# Shaping a nanobody against a Nocardia DUF6879 protein

Our target was a DUF6879 domain-containing protein from Nocardia, possibly just one domain of it. The site lay along a helix near the end of its chain, together with neighbouring loops and strands.

Target sequence: MEHLTFDNLADAFRTHRRAFHLEVRDDYSGVPGESDRVRRFLAGESQDPAASATWHALMREAVGAGCAVQRVRVITEPHGDYARFSVGTTAANLEAGEDIRWLPRQGAPSDLPEDDWWLFDDALAAFTVFNPDGSVQPGWAATSDPAITAHLALTRDMLWSKAIPHTEYAK

Starting nanobody, numbered sequentially along the chain rather than by an antibody scheme: QVQLQESGGGLVQAGGSLRLSCVASGRRGESMPRVWFRQAPGKERKFVAAILRELTKYAESVKGRFTISRDNAKNTVHLQMNSLKPEDTAVYYCHSFSFKKMQHYWGKGTQVTVSS

This is the structural model for those sequences.
Amino acid sequence: MEHLTFDNLADAFRTHRRAFHLEVRDDYSGVPGESDRVRRFLAGESQDPAASATWHALMREAVGAGCAVQRVRVITEPHGDYARFSVGTTAANLEAGEDIRWLPRQGAPSDLPEDDWWLFDDALAAFTVFNPDGSVQPGWAATSDPAITAHLALTRDMLWSKAIPHTEYAK
Amino acid sequence: QVQLQESGGGLVQAGGSLRLSCVASGRRGESMPRVWFRQAPGKERKFVAAILRELTKYAESVKGRFTISRDNAKNTVHLQMNSLKPEDTAVYYCHSFSFKKMQHYWGKGTQVTVSS
């Protein structure tokens, strides 16, 4: 697999018409800056807009240029603290143009990857690599191998059809 | 462990039809994708068609001519190939992938030869 930097991933949004992300973990507080976001949410404090500014700017650019940005987030019920935070703060992502859906874990296929991944169109897959302690390795492991991307494209379409739009899930 | 076995290849004249089969042995649920690839001599292996549950996907070069289907009772996937062209000549491989194991499963391939 090839390594992608953030700039390489950002360019993928500019050169593709659909970007799909599967998120399979219940807790991302090990990602830099995420634990402070969770703490603020649980304390009833406002989120710092600067914490997500770069990501939301990229999303507005990509969506404004015609890239459909979609996520399925696998989630365990009943919700723990991170899950409550995740659901409770997703509206900002929708405002930036992302289309986010939730999949309760009991309804998810048992043979999902253990890593999160992006699929750009049917052509480029990029995997997020997590350390055992929940932190993330920098960048993404990427491939254009049709043996992998064909499976991901079918998996994406199946998950997207089963997942619940955020506005319905969060009611 | 999963094993895949292709059958149904052969020699056919252009315009003819063939039906390939891919039988999976071992523990495989119908929820796992099955994909057909083909490889002409000296060329890269190329995607042909895929099926997962009721969802199908085709390479542009075969749309309207090839149909992928499955028989869940026999754990078998079929590729119906109609209006065959010399350009379809290749070894056809059945493939599946386990994300849990990060493991590829390939059949041994079946030769399809389309004479002009």

Every structure and outcome here was predicted by computer, and none was checked by experiment. Each variant carried swaps in the nanobody and was compared with the current lead, initially the starting design.

## 1. H95Y and F99Y

We began in CDR3, where H95 touched target A147 and hydrogen-bonded to H151, and F99 lay against target P113, H151 and L152. With both turned into tyrosine, computed binding went down sharply. No reliable pose emerged, so neither swap could be singled out.

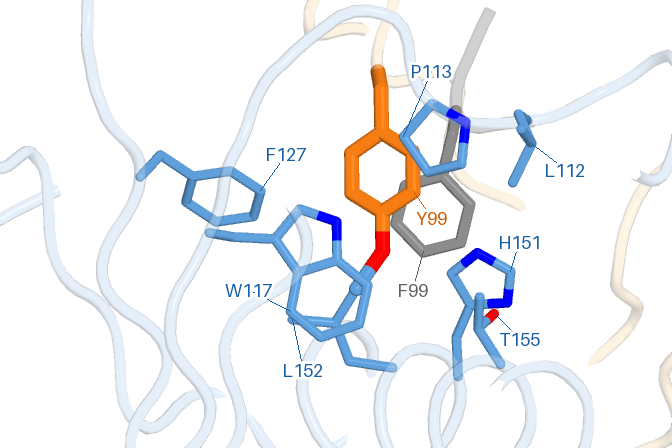
F99Y near target P113, H151 and L152, with the old side chain gray, the new one orange and target residues blue. Here and below, any dashes link polar atoms that lie close in one sampled model; some don't hold up in repeat predictions, and the text doesn't count them.

## 2. L52P and F99L

Here proline replaced L52, which touched target L154 from CDR2, and leucine replaced the F99 ring beside target P113. The predicted effect was strongly negative, again without a dependable pose. Proline may have distorted CDR2, or leucine may have fitted poorly.

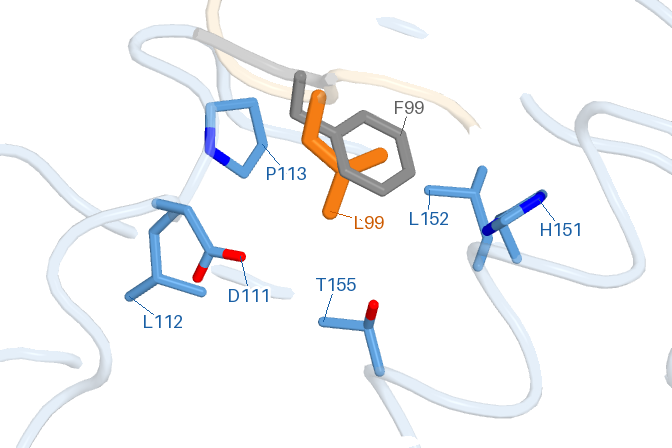
F99L with target P113, H151 and L152.

## 3. R53P and F99W

R53 in CDR2 only grazed target M158, while F99 still met target P113, H151 and L152. The variant scored level with the current lead and was not kept. P53 made no lasting contact, and W99 additionally reached target L112 and F127. Apparently there was room for a larger ring, but no net benefit in this pairing.

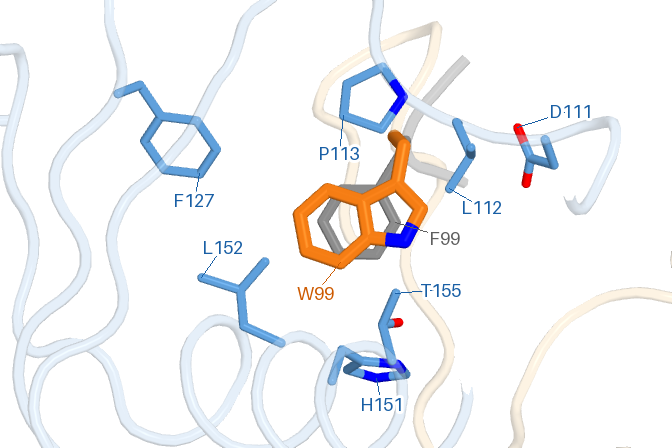
F99W among target L112, P113, F127, H151 and L152.

## 4. M102F and H104Q

In CDR3, M102 had no consistent partner, and H104 rested on target I148. After these swaps the modelled interaction got stronger, making this the current lead. F102 met target M1 and F127, while Q104 kept I148 and hydrogen-bonded to target D145. A ring covering greasy surface and an amide pairing with an acid could each have helped.

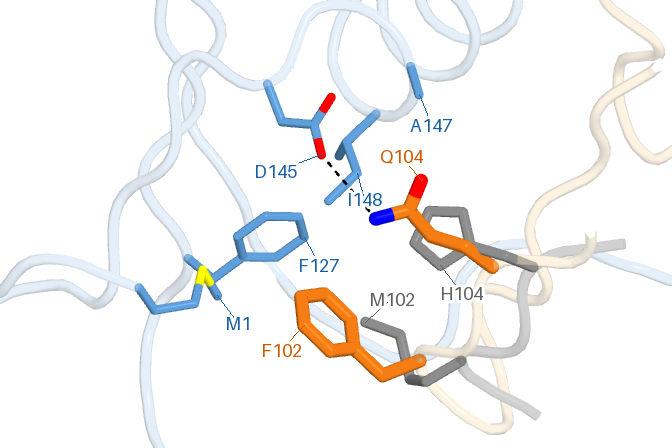
M102F and H104Q with target M1, F127, D145 and I148.

## 5. R34E and F97L

R34 in CDR1 brushed target H151, and F97 in CDR3 sat against target I148 and H151. Computed binding hardly moved, so the lead stayed. E34 remained peripheral and L97 kept both partners, though Q104 lost target I148. This suggested that position 97 did not require an aromatic ring.

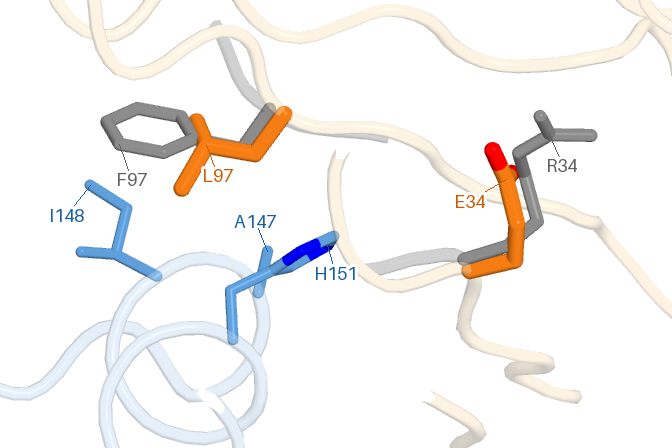
R34E and F97L beside target I148 and H151.

## 6. F97W and F99Y

Both CDR3 phenylalanines grew: F97, against target I148 and H151, and F99, now against target P113, L152 and T155. This variant scored far below the current lead and had no trustworthy pose. Crowding was one possibility. Tyrosine at 99 had now featured in two such results, though never alone.

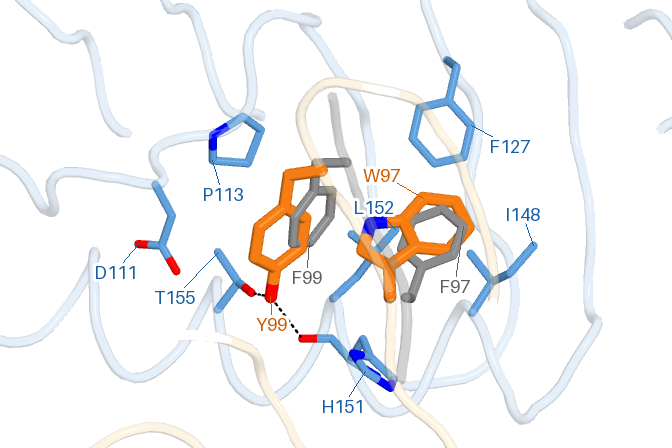
F97W and F99Y with target P113, I148, H151, L152 and T155.

## 7. G29E and F99W

G29 in CDR1 had no regular contact, and F99 touched target P113, L152 and T155. The predicted effect was negative. W99 added target W117 and F127 and a hydrogen bond to H151, but Q104 lost its bond to target D145. E29 skimmed target D111, where like charges may have repelled.

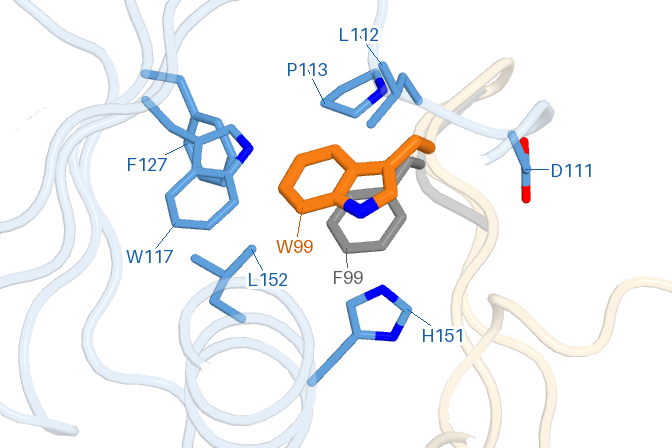
F99W with target P113, W117, F127, H151 and L152.

## 8. V35N and S96T

V35 in CDR1 covered target A150 and H151, while S96 in CDR3 barely reached H151. The variant was expected to be a weaker binder. N35 only brushed the helix, T96 had no steady partner, and H95 lost its hydrogen bond to target H151. A polar amide probably suited this snug spot less than valine.

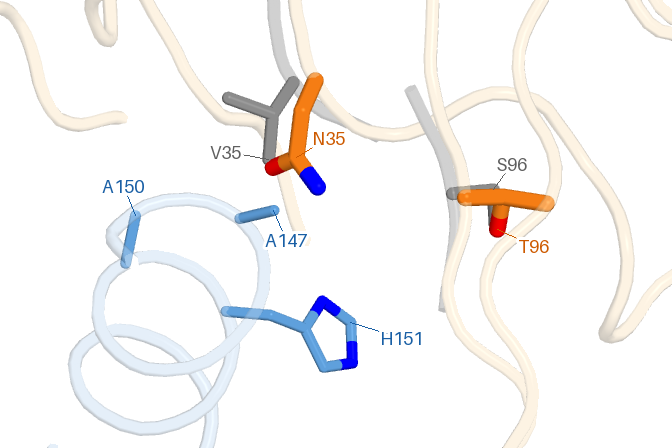
V35N and S96T near target A147, A150 and H151.

## 9. P33S and F99E

P33 in CDR1 leaned on target H151, and F99 on target P113, L152 and T155. With both made polar, computed binding went up, and we had a new lead. S33 hydrogen-bonded to target H151. E99 kept P113 and L152 and hydrogen-bonded to target W117 and T155, while K100 gained a salt bridge to target E114. The seemingly greasy pocket held hydrogen-bond donors that a carboxylate could use, although S33 may have shared the credit.

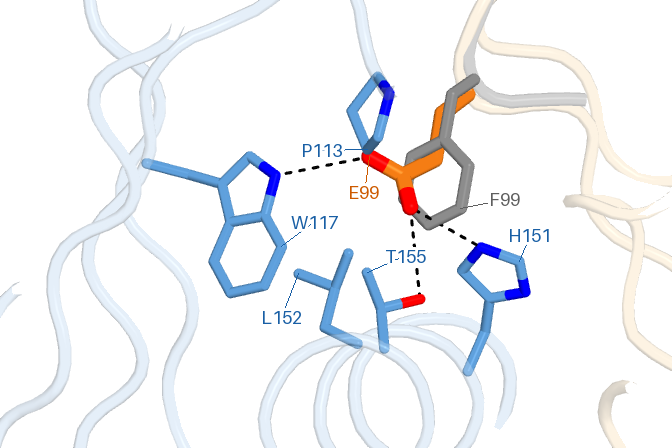
F99E with target P113, W117, L152 and T155.

## 10. G29S

This lone swap gave a hydroxyl to G29, which still had no steady partner. The variant scored above the current lead and replaced it. S29 hydrogen-bonded to target D111, the likely source of the gain: a small donor suited that acid, whereas the earlier glutamate had offered a like charge.

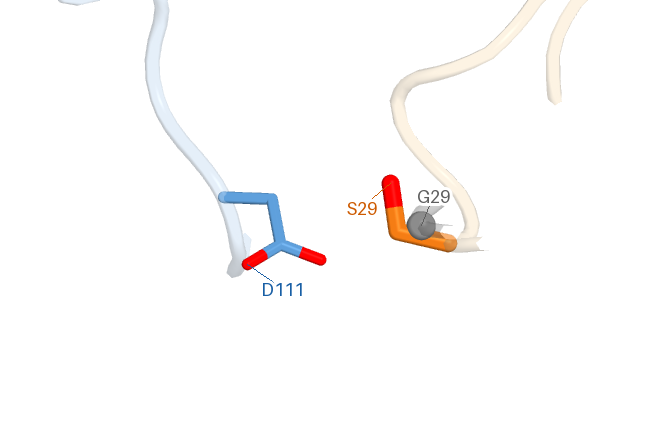
G29S beside target D111.

## 11. S33F and L55M

S33 was hydrogen-bonded to target H151, and L55 in CDR2 touched target D157 and M158. The modelled interaction got much weaker. F33 spread over target A150, H151 and L154 without that bond, and M55 added L154. Meanwhile nanobody S29 and S31 both lost target D111, so the ring may have displaced CDR1.

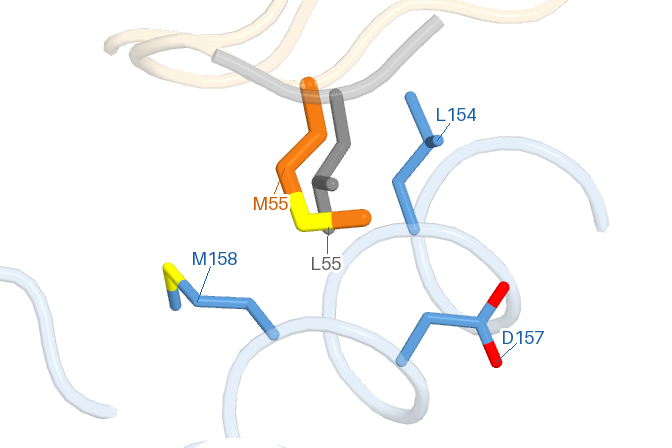
L55M with target L154, D157 and M158.

## 12. S33I and L52F

Isoleucine replaced S33, the partner of target H151, and phenylalanine replaced L52, which touched target L154 and T155. Computed binding went down. I33 reached target L154 and F52 added M158, but the hydrogen bonds from positions 33 and 29 vanished. The extra greasy contact apparently did not repay them.

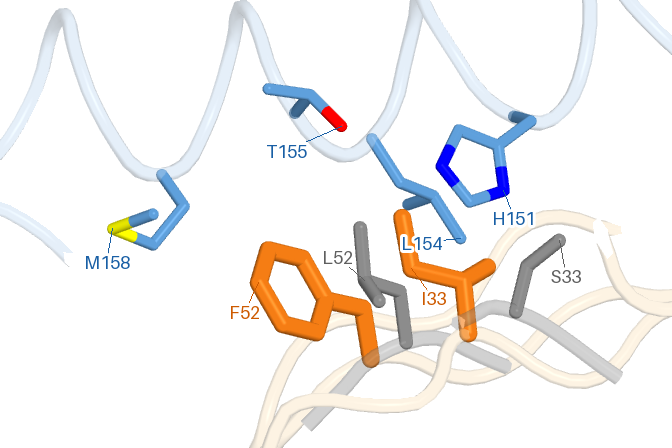
S33I and L52F with target H151, L154, T155 and M158.

## 13. S33R and F102L

These swaps removed the S33 hydroxyl at target H151 and the F102 ring against target M1, F127 and I148. The predicted effect was heavily negative. R33 hydrogen-bonded to target T155 and the H151 backbone, yet S29 and S31 again lost target D111. L102 kept only F127. Bulk at 33, lost coverage at 102, or both could have been responsible.

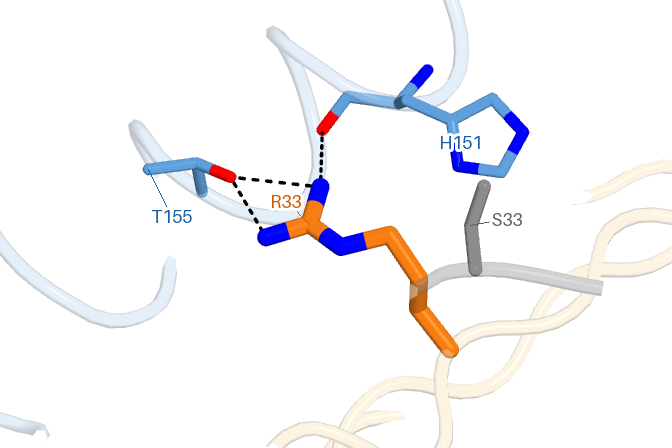
S33R with target H151 and T155.

## 14. I51T and F97T

I51 in CDR2 glanced off target L154, while F97 covered target I148 and H151. The double threonine variant scored below the current lead. T51 stayed marginal, T97 lost I148, and E99 lost its bond to target W117. Unlike leucine, threonine was perhaps too short and polar to support CDR3 here.

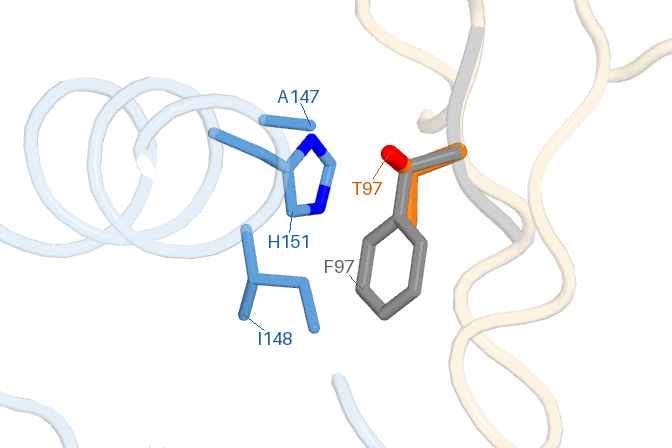
F97T near target I148 and H151.

## 15. A50D

A50 in CDR2 made only light contact with target L154. With aspartate there, the nanobody was expected to be a far weaker binder, and no convincing pose was found. This swap came alone, so it owned the loss, probably by forcing a charge against a hydrophobic part of the helix.

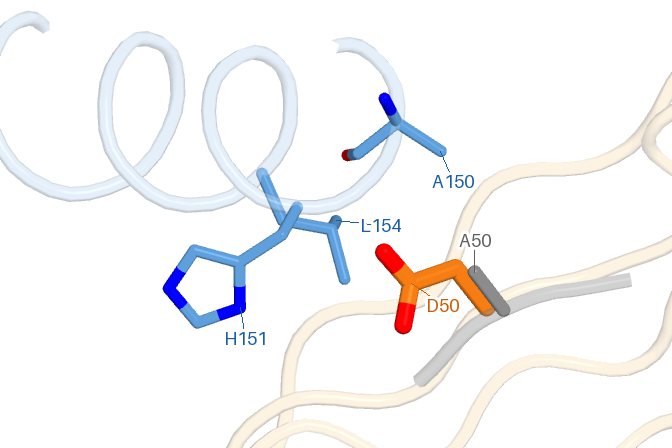
A50D near target A150, H151 and L154.

## 16. S31D and R34Y

In CDR1, S31 touched target D111, and R34 now had no stable partner. The modelled interaction got stronger, and the variant became the current lead. D31 met target P109 and hydrogen-bonded to both the side chain and backbone of S110, while Y34 merely brushed target H151. Framework R45 gained a salt bridge to target D145, though S29 lost its bond to D111. The new grip on the target loop plausibly outweighed that, but Y34 may also have contributed.

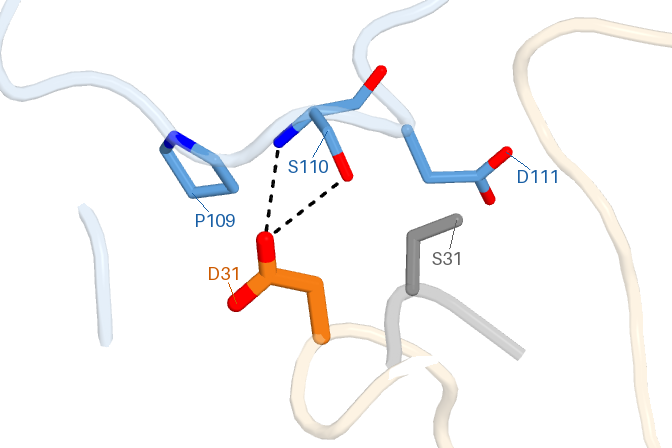
S31D with target P109, S110 and D111.

## 17. R53I and K100F

R53 was just within reach of target M158, and K100 in CDR3 lay against target D111. Computed binding went down steeply. Both new residues kept those partners, but D31 lost a hydrogen bond to target S110, and S98 and the E99 backbone lost theirs to D111. Phenylalanine likely suited this acidic loop less than lysine, although the swaps were not separated.

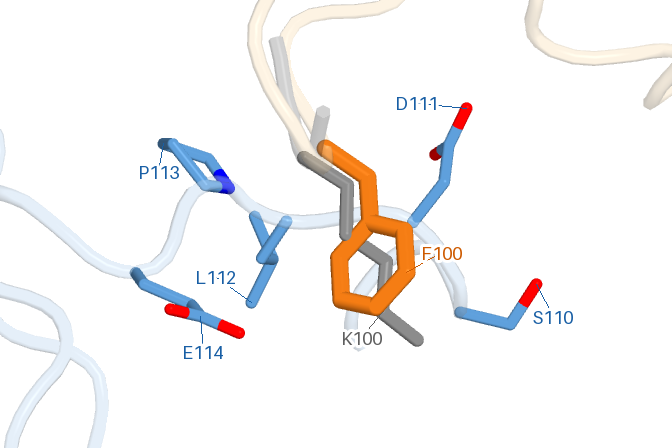
K100F with target S110, D111 and E114.

## What this target wants

The best design was variant 16, carrying G29S, S31D, P33S, R34Y, F99E, M102F and H104Q. It scored far above the start, with a confidently predicted interface.

Final sequence: QVQLQESGGGLVQAGGSLRLSCVASGRRSEDMSYVWFRQAPGKERKFVAAILRELTKYAESVKGRFTISRDNAKNTVHLQMNSLKPEDTAVYYCHSFSEKKFQQYWGKGTQVTVSS

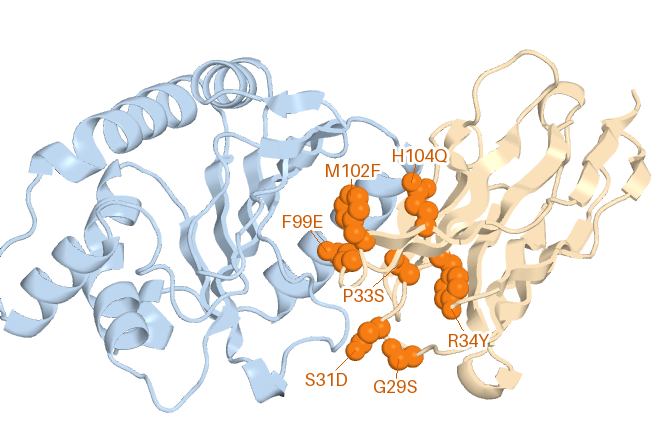
The final complex, with the target pale blue, the nanobody pale orange and side chains that differ from the start as orange spheres.

Along the target helix, the predictions favored hydrophobic cover: nanobody F37, F47 and W106 over target P146, A147 and A150, and A50, L52 and L55 around target L154 and M158. Target H151 suited a small hydrogen-bonding residue at 33, with valine at 35 and phenylalanine or leucine at 97. A ring at 102 covered target M1 and F127.

Elsewhere they favored well-placed polar groups: nanobody E99 bonding to target W117 and T155, D31 to target S110, and S98 and K100 beside target D111. Nanobody R45 and K57 added salt bridges to target D145 and D122. Serine at 29 helped when introduced, though its bond did not last.

The clearest thing to avoid was aspartate at 50. Less certainly, because these came in paired swaps, the predictions disfavored bulk at 33, asparagine at 35, threonine at 97, tyrosine at 99 and phenylalanine at 100. Extra contact alone was a poor guide, especially when it cost existing hydrogen bonds.